Side-chain swaps in a nanobody against Entamoeba histolytica profilin-1

The surface this nanobody covers on Entamoeba histolytica profilin-1, an actin-binding protein, is formed by the helices near the two ends of the chain and their adjoining loops. It mixes aromatic side chains with small polar ones, offering both packing and hydrogen bonds.

Target sequence: MSWQSYVDSFLVGAGKGMGGAIIGLQGGVWAASANCTPSAQESVAIGTACASNIAGLQQTGVVIGGKKYMITRVDADEGTAMGKKGAEGISIYKTKQAVIIGYFSDASVSAGQNSDATYKCAKYLMDAGY

Starting nanobody: QVQLVESGGGMVQPGGSLRLSCAASGFTLEDYLTSWVRRAPGKGPEWVSTIFPDFDETNYADSVKGRFTISRDNAKNTLYLQMNSLKPEDTALYYCAAILPPDETEHWGQGTQVTVSS

Modelled complex:
């Protein structure tokens, strides 16, 4: 199974300086770009929070690769969140079995553009039963 | 029996062009995410481009954006990669790849060699 193809196609390819990751709801990094690689421990924290109480991320933030992002938006009904660390940003989409994380760092990429790319990846996986 | 057969590779000078083809059988390309991936000597796989099943959307690696164009002929069940302004660093074995949900494995052909040199 090559989850890296989804990260490359939907996230890395969506814009300059973009990337992302796919992780399991109980943790585990299924795939990631170099610029957005959670540690195993970080993936457990993110996956379990998304599975149980995604709104709690606004209080804890999200740590990826040792970088802490402040979560500025959560939609618990949709299973989504958005966060920032300086000029860098992330979007999070929970699916039935996974968490899709989109990342951007380039000034030419908006949070909306990153969120759209993350959504497209998540929707493709949900339509395939994930 | 899913099969992917790449062709169209060859030797070309820097600045030249090639068009790669990938004939698919055993599944309908149009229904799945399909990609070109390349493997340069001594390196691991490098994603090049993807065409999506809906809306003919396409994405490209930064290194090829503006020079390469992915396309699909649904009637021939064939994926293409038009490569323009080729550089020596594009030298690689080029594969087409598909991920098919029932198997959830990435399927690859044997590849077609592209060599860009003076």
């Amino acid at each position: 199974m090559s989850w890296q193809s989804y990260v490359d196609s939907f996230l890395v390819g969506a814009g300059k300086g973009m990337g992302g990751a796919i992780i399991g709801l109980q943790g585990g990094v299924w795939a990631a770009s170099a610029n957005c690689t959670p540690s195993a421990q970080e993936s457990v924290a993110i996956g379990t929070a998304c599975a149980s109480n995604i709104a709690g991320l606004q209080q804890t933030g999200v740590v990826i690769g040792g970088k802490k992002y402040m979560i500025t938006r959560v939609d618990a009904d949709e299973g989504t969140a958005m966060g920032k660390k300086g000029a860098e940003g992330i979007s999070i989409y929970k699916t039935k079995q996974a968490v899709i994380i989109g990342y951007f760092s380039d000034a030419s990429v908006s949070a909306g553009q990153n969120s759209d790319a993350t959504y497209k990846c998540a929707k493709y996986l949900m339509d395939a039963g994930y | 029996q899913v099969q992917l057969v790449e062709s169209g590779g060859g030797m070309v000078q820097p600045g030249g062009s090639l068009r790669l083809s990938c004939a698919a059988s055993g599944f309908t390309l149009e229904d799945y995410l399909t990609s070109w991936v390349r493997r340069a000597p001594g390196k691991g796989p490098e994603w090049v481009s993807t065409i999506f099943p809906d809306f003919d959307e396409t994405n490209y690696a930064d290194s090829v954006k503006g020079r390469f164009t992915i396309s699909r002929d649904n009637a021939k069940n064939t994926l293409y990669l038009q490569m323009n302004s080729l550089k020596p660093e594009d030298t690689a074995l080029y594969y087409c790849a598909a991920i098919l949900p029932p198997d959830e494995t990435e399927h690859w052909g044997q590849g077609t060699q592209v060599t860009v040199s003076s």

Everything said here about binding, structures and outcomes alike, comes from computed predictions rather than measurements. Each step is compared with the parent, meaning the best design so far. Numbering runs sequentially along each chain, with no antibody scheme, and residues belong to the binder unless marked as the target's.

1. Ile99Gln + Asp103Glu + Glu104Lys. In CDR3, Ile99 rests on target Ser5 and Tyr6, Glu104 lies against target Tyr130, and Asp103 has no stable contact. The variant comes out level in the prediction, so the starting design remains the parent. Gln99 meets target Ser2 and Tyr6, Glu103 and Lys104 form backbone hydrogen bonds with target Tyr130 and Ser2 respectively, and Pro101 reaches target Tyr130. These gains may be cancelled by the loss of Glu57's salt bridge to target Lys120 and Glu106's hydrogen bond to target Ser5.

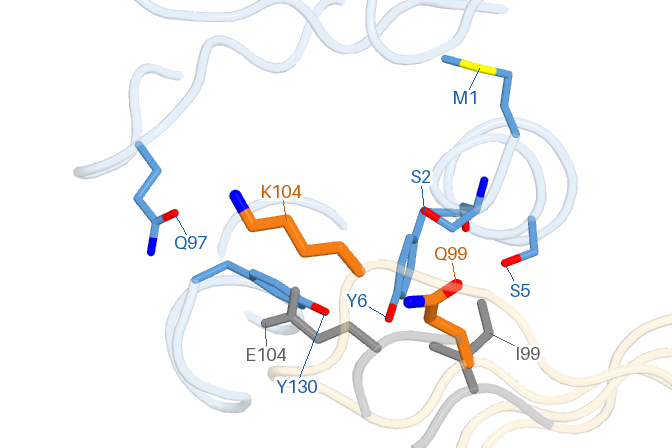
Ile99Gln + Glu104Lys near target Ser2, Tyr6 and Tyr130, with old side chains in gray, new ones in orange and target residues in blue. In every panel, a dashed line is a polar contact in that particular model; some don't hold up in repeat predictions, and the text doesn't count them.

2. Phe52Tyr + Asn59Leu. In CDR2, Phe52 sits against target Ser9 and Phe10, while Asn59 hydrogen-bonds to the backbone of target Ser9 and covers target Gly13. The prediction puts this pair far behind, with no reliable placement on the target. A hydroxyl may fit poorly at the aromatic contact, and leucine cannot make the amide's hydrogen bond, but the two effects cannot be separated.

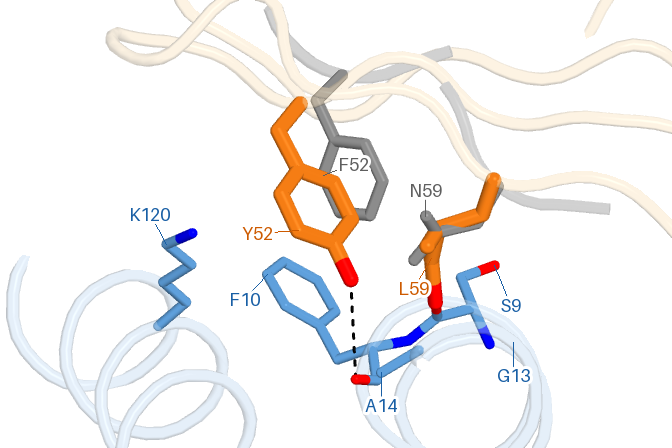
Phe52Tyr + Asn59Leu beside target Ser9, Phe10 and Gly13.

3. Leu100Ser + Pro101Ala + Glu104Arg. Of these CDR3 residues, only Glu104 has a steady partner, target Tyr130. This step comes out ahead in the prediction and becomes the parent. Ala101 nestles against target Tyr6 and Tyr124, with a backbone hydrogen bond to the former, which Ser100 also grazes. Arg104 lies along target Trp3 and Tyr130 and hydrogen-bonds to the latter, although Glu106 loses its bond to target Ser5. Removing proline may let the loop settle, and arginine suits aromatic neighbors, but the credit belongs to the set.

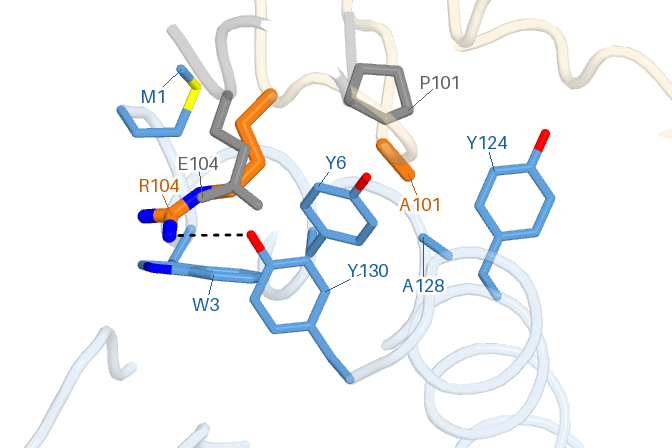
Pro101Ala + Glu104Arg among target Trp3, Tyr6, Tyr124 and Tyr130.

4. Phe52Tyr + Asn59His + Ser100Leu. Phe52 and Asn59 together cover target Ser9, Phe10 and Gly13, whereas Ser100 only brushes target Tyr6. The result falls far behind in the prediction, and no trustworthy bound arrangement emerges. Histidine keeps position 59 polar, so polarity there seems insufficient, at least alongside Tyr52 and the restored Leu100.

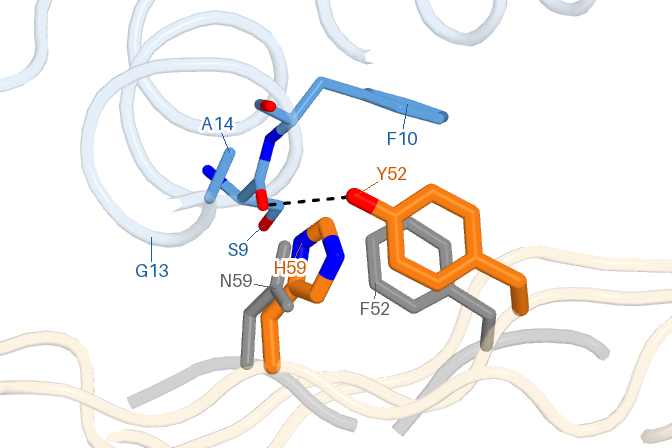
Phe52Tyr + Asn59His with target Ser9, Phe10, Gly13 and Ala14.

5. Phe52His + Ile99Ser + Arg104Tyr. In the parent, Phe52 contacts target Ser9 and Phe10, Ile99 touches target Ser5, and Arg104 engages target Trp3 and Tyr130. In the prediction this combination lands far behind, its position on the target uncertain. Histidine's smaller, more polar ring may be a poor partner for target Phe10, though two CDR3 contacts are altered at the same time.

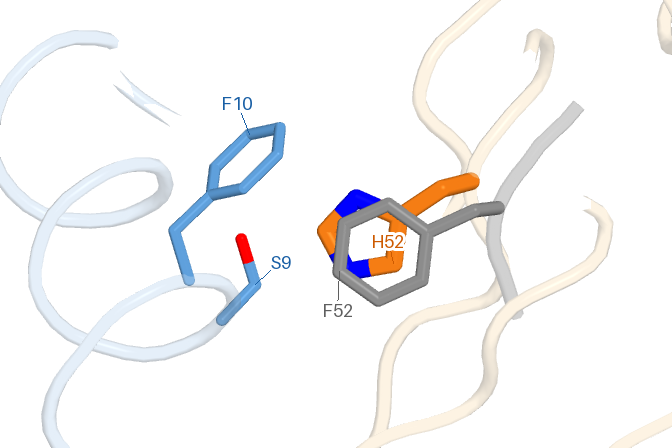
Phe52His next to target Ser9 and Phe10.

6. Glu30Lys + Ile99Leu + Arg104Lys. Glu30 in CDR1 has no lasting contact, Ile99 leans on target Ser5, and Arg104 spans target Trp3 and Tyr130. The prediction shows essentially a tie, and the parent stays. Lys30 remains off the interface, Leu99 shifts to target Ser2 and Tyr6, and Lys104 only skims target Tyr130. Pro102 picks up target Trp3 and Tyr6, plus a backbone hydrogen bond to target Ser2, which may make up for the arginine's lost contacts.

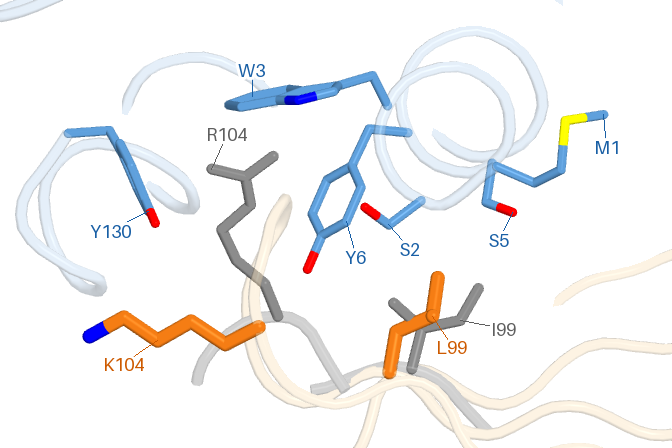
Ile99Leu + Arg104Lys near target Ser2, Trp3, Tyr6 and Tyr130.

7. Ala101Val + Glu106Val. Ala101 sits against target Tyr6 and Tyr124, and Glu106 touches target Ser2 and hydrogen-bonds to its backbone. This step finishes about even in the prediction and is not kept. Both valines retain the packing, and Val101 adds target Ala128, but both positions lose their hydrogen bonds. Elsewhere, Pro53 gains a backbone hydrogen bond to target Tyr124 and Asp62 reaches target Lys16, so the trades appear to balance.

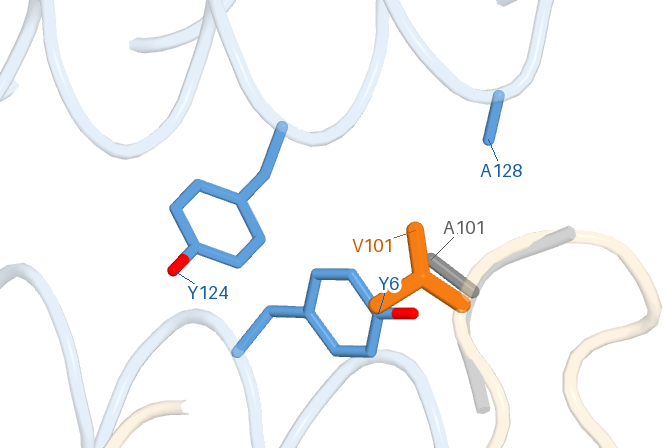
Ala101Val with target Tyr6, Tyr124 and Ala128.

8. Phe52Leu + Arg104Met + Glu106Gly. Phe52 covers target Ser9 and Phe10, while Arg104 and Glu106 hydrogen-bond to target Tyr130 and Ser2 respectively. The variant comes out behind in the prediction, without a dependable model of the complex. Leucine is hydrophobic but lacks the flat ring, and the other swaps remove polar groups, so any of them could contribute.

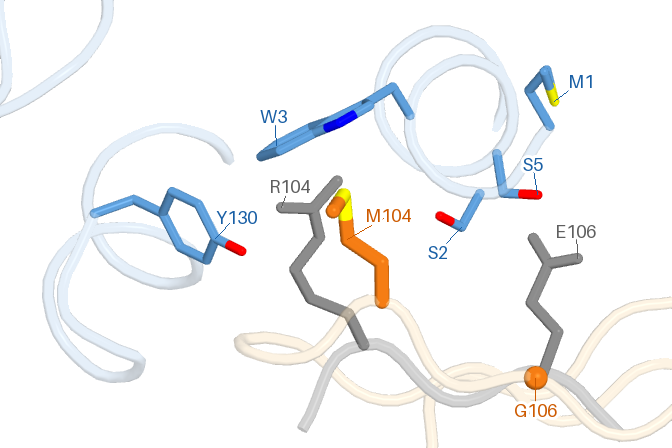
Arg104Met + Glu106Gly beside target Ser2, Trp3 and Tyr130.

9. Phe52Tyr + Asn59His + Arg104Leu. The two CDR2 residues meet the helix around target Ser9, and Arg104 rests on target Trp3 and Tyr130. The prediction leaves this design far behind and cannot place it with confidence. It shares its CDR2 swaps with step 4, which casts suspicion on that pair without clearing Leu104.

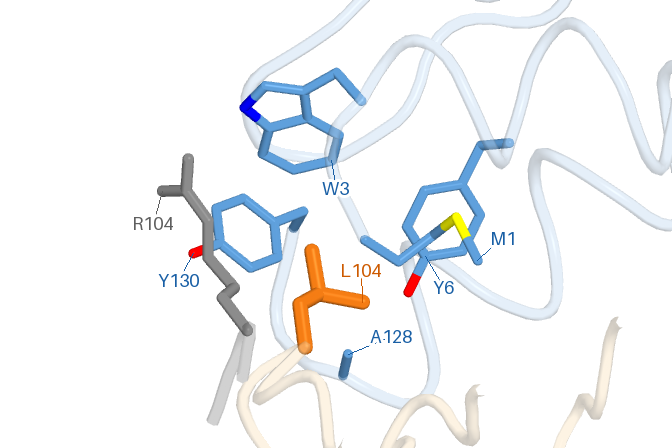
Arg104Leu near target Trp3, Tyr6 and Tyr130.

10. Leu33Val + Glu57Gln. Leu33 in CDR1 contacts target Phe10 and Tyr124, and Glu57 in CDR2 pairs with target Lys120. These swaps come out far behind in the prediction, with no clear binding mode. Valine may be too short to reach the aromatic rings, and glutamine gives up the charge. Step 1 loses the same salt bridge at no net cost, which hints at a role for Leu33 but does not isolate it.

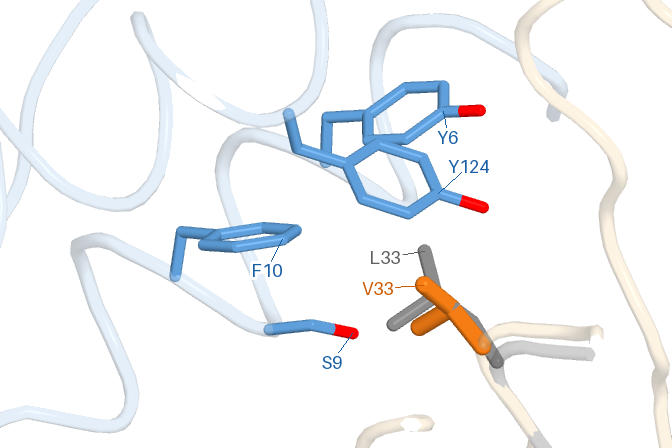
Leu33Val among target Tyr6, Ser9, Phe10 and Tyr124.

11. Asn59Phe + Glu106His. Both original side chains hydrogen-bond to the target's backbone, Asn59 at Ser9 and Glu106 at Ser2. The pair ends up far behind in the prediction, and its contacts cannot be read reliably. A phenyl ring offers no comparable hydrogen bond and may crowd the helix at target Gly13. Since Glu106 is replaced without net loss in step 7, position 59 is the likelier cause, though His106 could also matter.

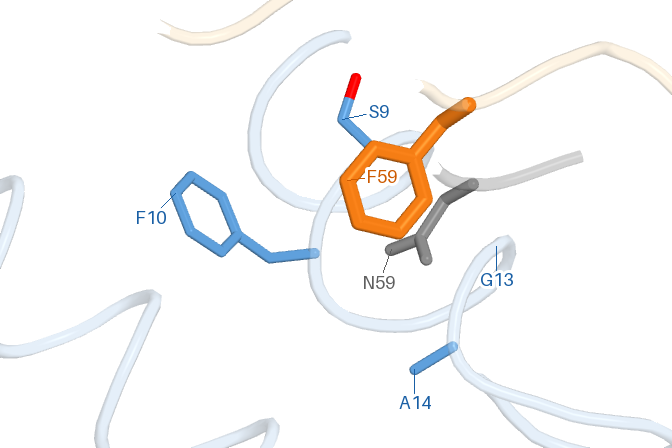
Asn59Phe beside target Ser9, Phe10, Gly13 and Ala14.

12. Ile99Asn + Thr105Ser. Ile99 presses against target Ser5, and Thr105 has no regular partner. The prediction puts this step far ahead, making it the new parent. Asn99 hydrogen-bonds to target Ser5 and packs against both it and target Tyr6, while Ser105 just reaches target Met1. Framework residues Trp47 and Asp62 gain target Val12 and Lys16 respectively, and Ala101 adds a backbone hydrogen bond to target Tyr124. A short amide plausibly has the reach to match the serine hydroxyl, a bond that neither Gln99 nor Leu99 shows. Still, Ser105 may share the credit.

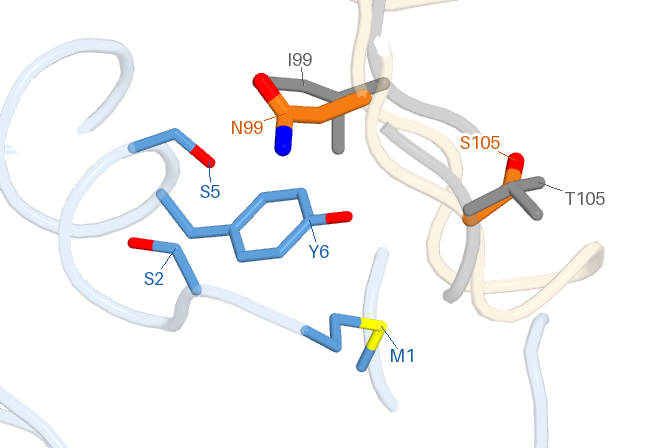
Ile99Asn + Thr105Ser with target Met1, Ser2, Ser5 and Tyr6.

13. Ser100Asn + Ala101Pro + Pro102Lys. Ser100 lightly touches target Met1, Tyr6 and Tyr124, Ala101 makes backbone hydrogen bonds with both tyrosines, and Pro102 rests on target Tyr124 and Ala128. Neither design comes out ahead in the prediction, so the parent stands. Pro101 trades those bonds for one to target Tyr130 and spreads onto target Leu125 and Ala128. Asn100 grazes target Tyr6, and Lys102 keeps target Ala128. Leu33, Pro53 and Phe55 gain packing, but the Glu57 salt bridge and the contacts with target Val12 and Lys16 disappear, probably offsetting the gains.

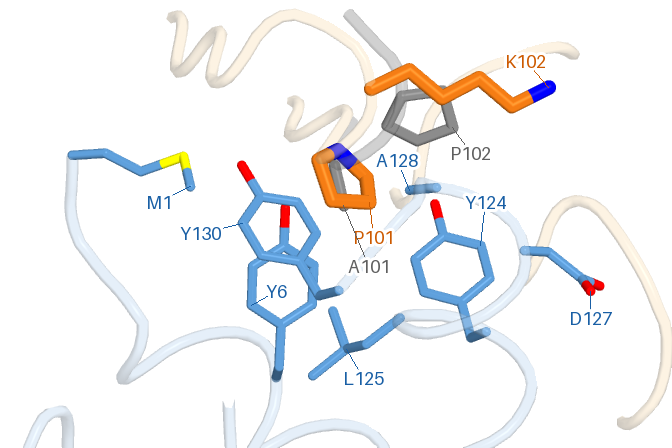
Ala101Pro + Pro102Lys near target Tyr6, Tyr124, Leu125, Ala128 and Tyr130.

14. Leu29Val + Thr34Met + Pro102Lys. Leu29 and Thr34 in CDR1 make no consistent contact, while Pro102 lies on target Tyr124 and Ala128. This variant comes out ahead in the prediction and is kept. Val29 and Met34 stay off the interface, and Lys102 only brushes target Ala128, so the contacts do not explain the gain. An indirect effect on loop shape is possible.

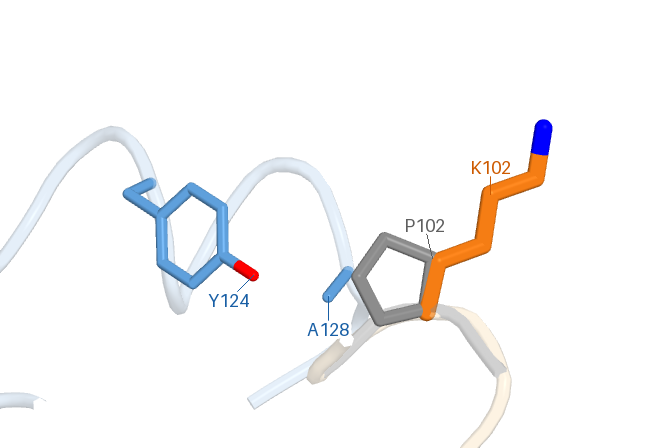
Pro102Lys beside target Tyr124 and Ala128.

The best design overall carries the swaps from steps 3, 12 and 14: Leu29Val + Thr34Met + Ile99Asn + Leu100Ser + Pro101Ala + Pro102Lys + Glu104Arg + Thr105Ser. It comes out far ahead of the start in the prediction, with a confidently modelled interface.

Final nanobody: QVQLVESGGGMVQPGGSLRLSCAASGFTVEDYLMSWVRRAPGKGPEWVSTIFPDFDETNYADSVKGRFTISRDNAKNTLYLQMNSLKPEDTALYYCAANSAKDRSEHWGQGTQVTVSS

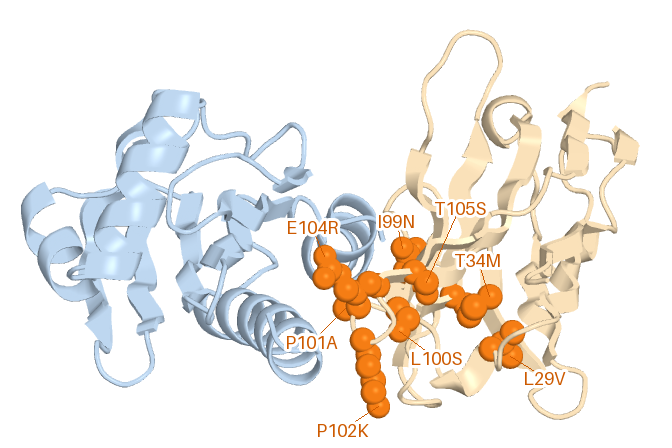
The final complex, with the target in pale blue, the binder in pale orange and side chains that differ from the start as orange spheres.

Against this target, the predictions favor preserving the cluster around target Ser9, Phe10 and Gly13. Leu33, Trp47 and Phe52 supply hydrophobic and aromatic packing, Thr50 and Asn59 supply compact hydrogen-bonding groups, and nearby Glu57 offers a negative charge to target Lys120. Every variant that replaces Phe52 or Asn59 falls behind, as does Leu33Val + Glu57Gln. Those swaps look best avoided, although none is tested alone.

CDR3 allows more freedom. There the predictions favor a short amide at 99 for target Ser5, a small residue at 101 whose backbone can meet target Tyr6 and Tyr124, and arginine at 104 for target Tyr130. Glu106 serves target Ser2, though valine there, valine or proline at 101 and lysine at 104 all appear in designs that draw level. Extra packing brings no predicted advantage here when it comes at the expense of existing polar contacts.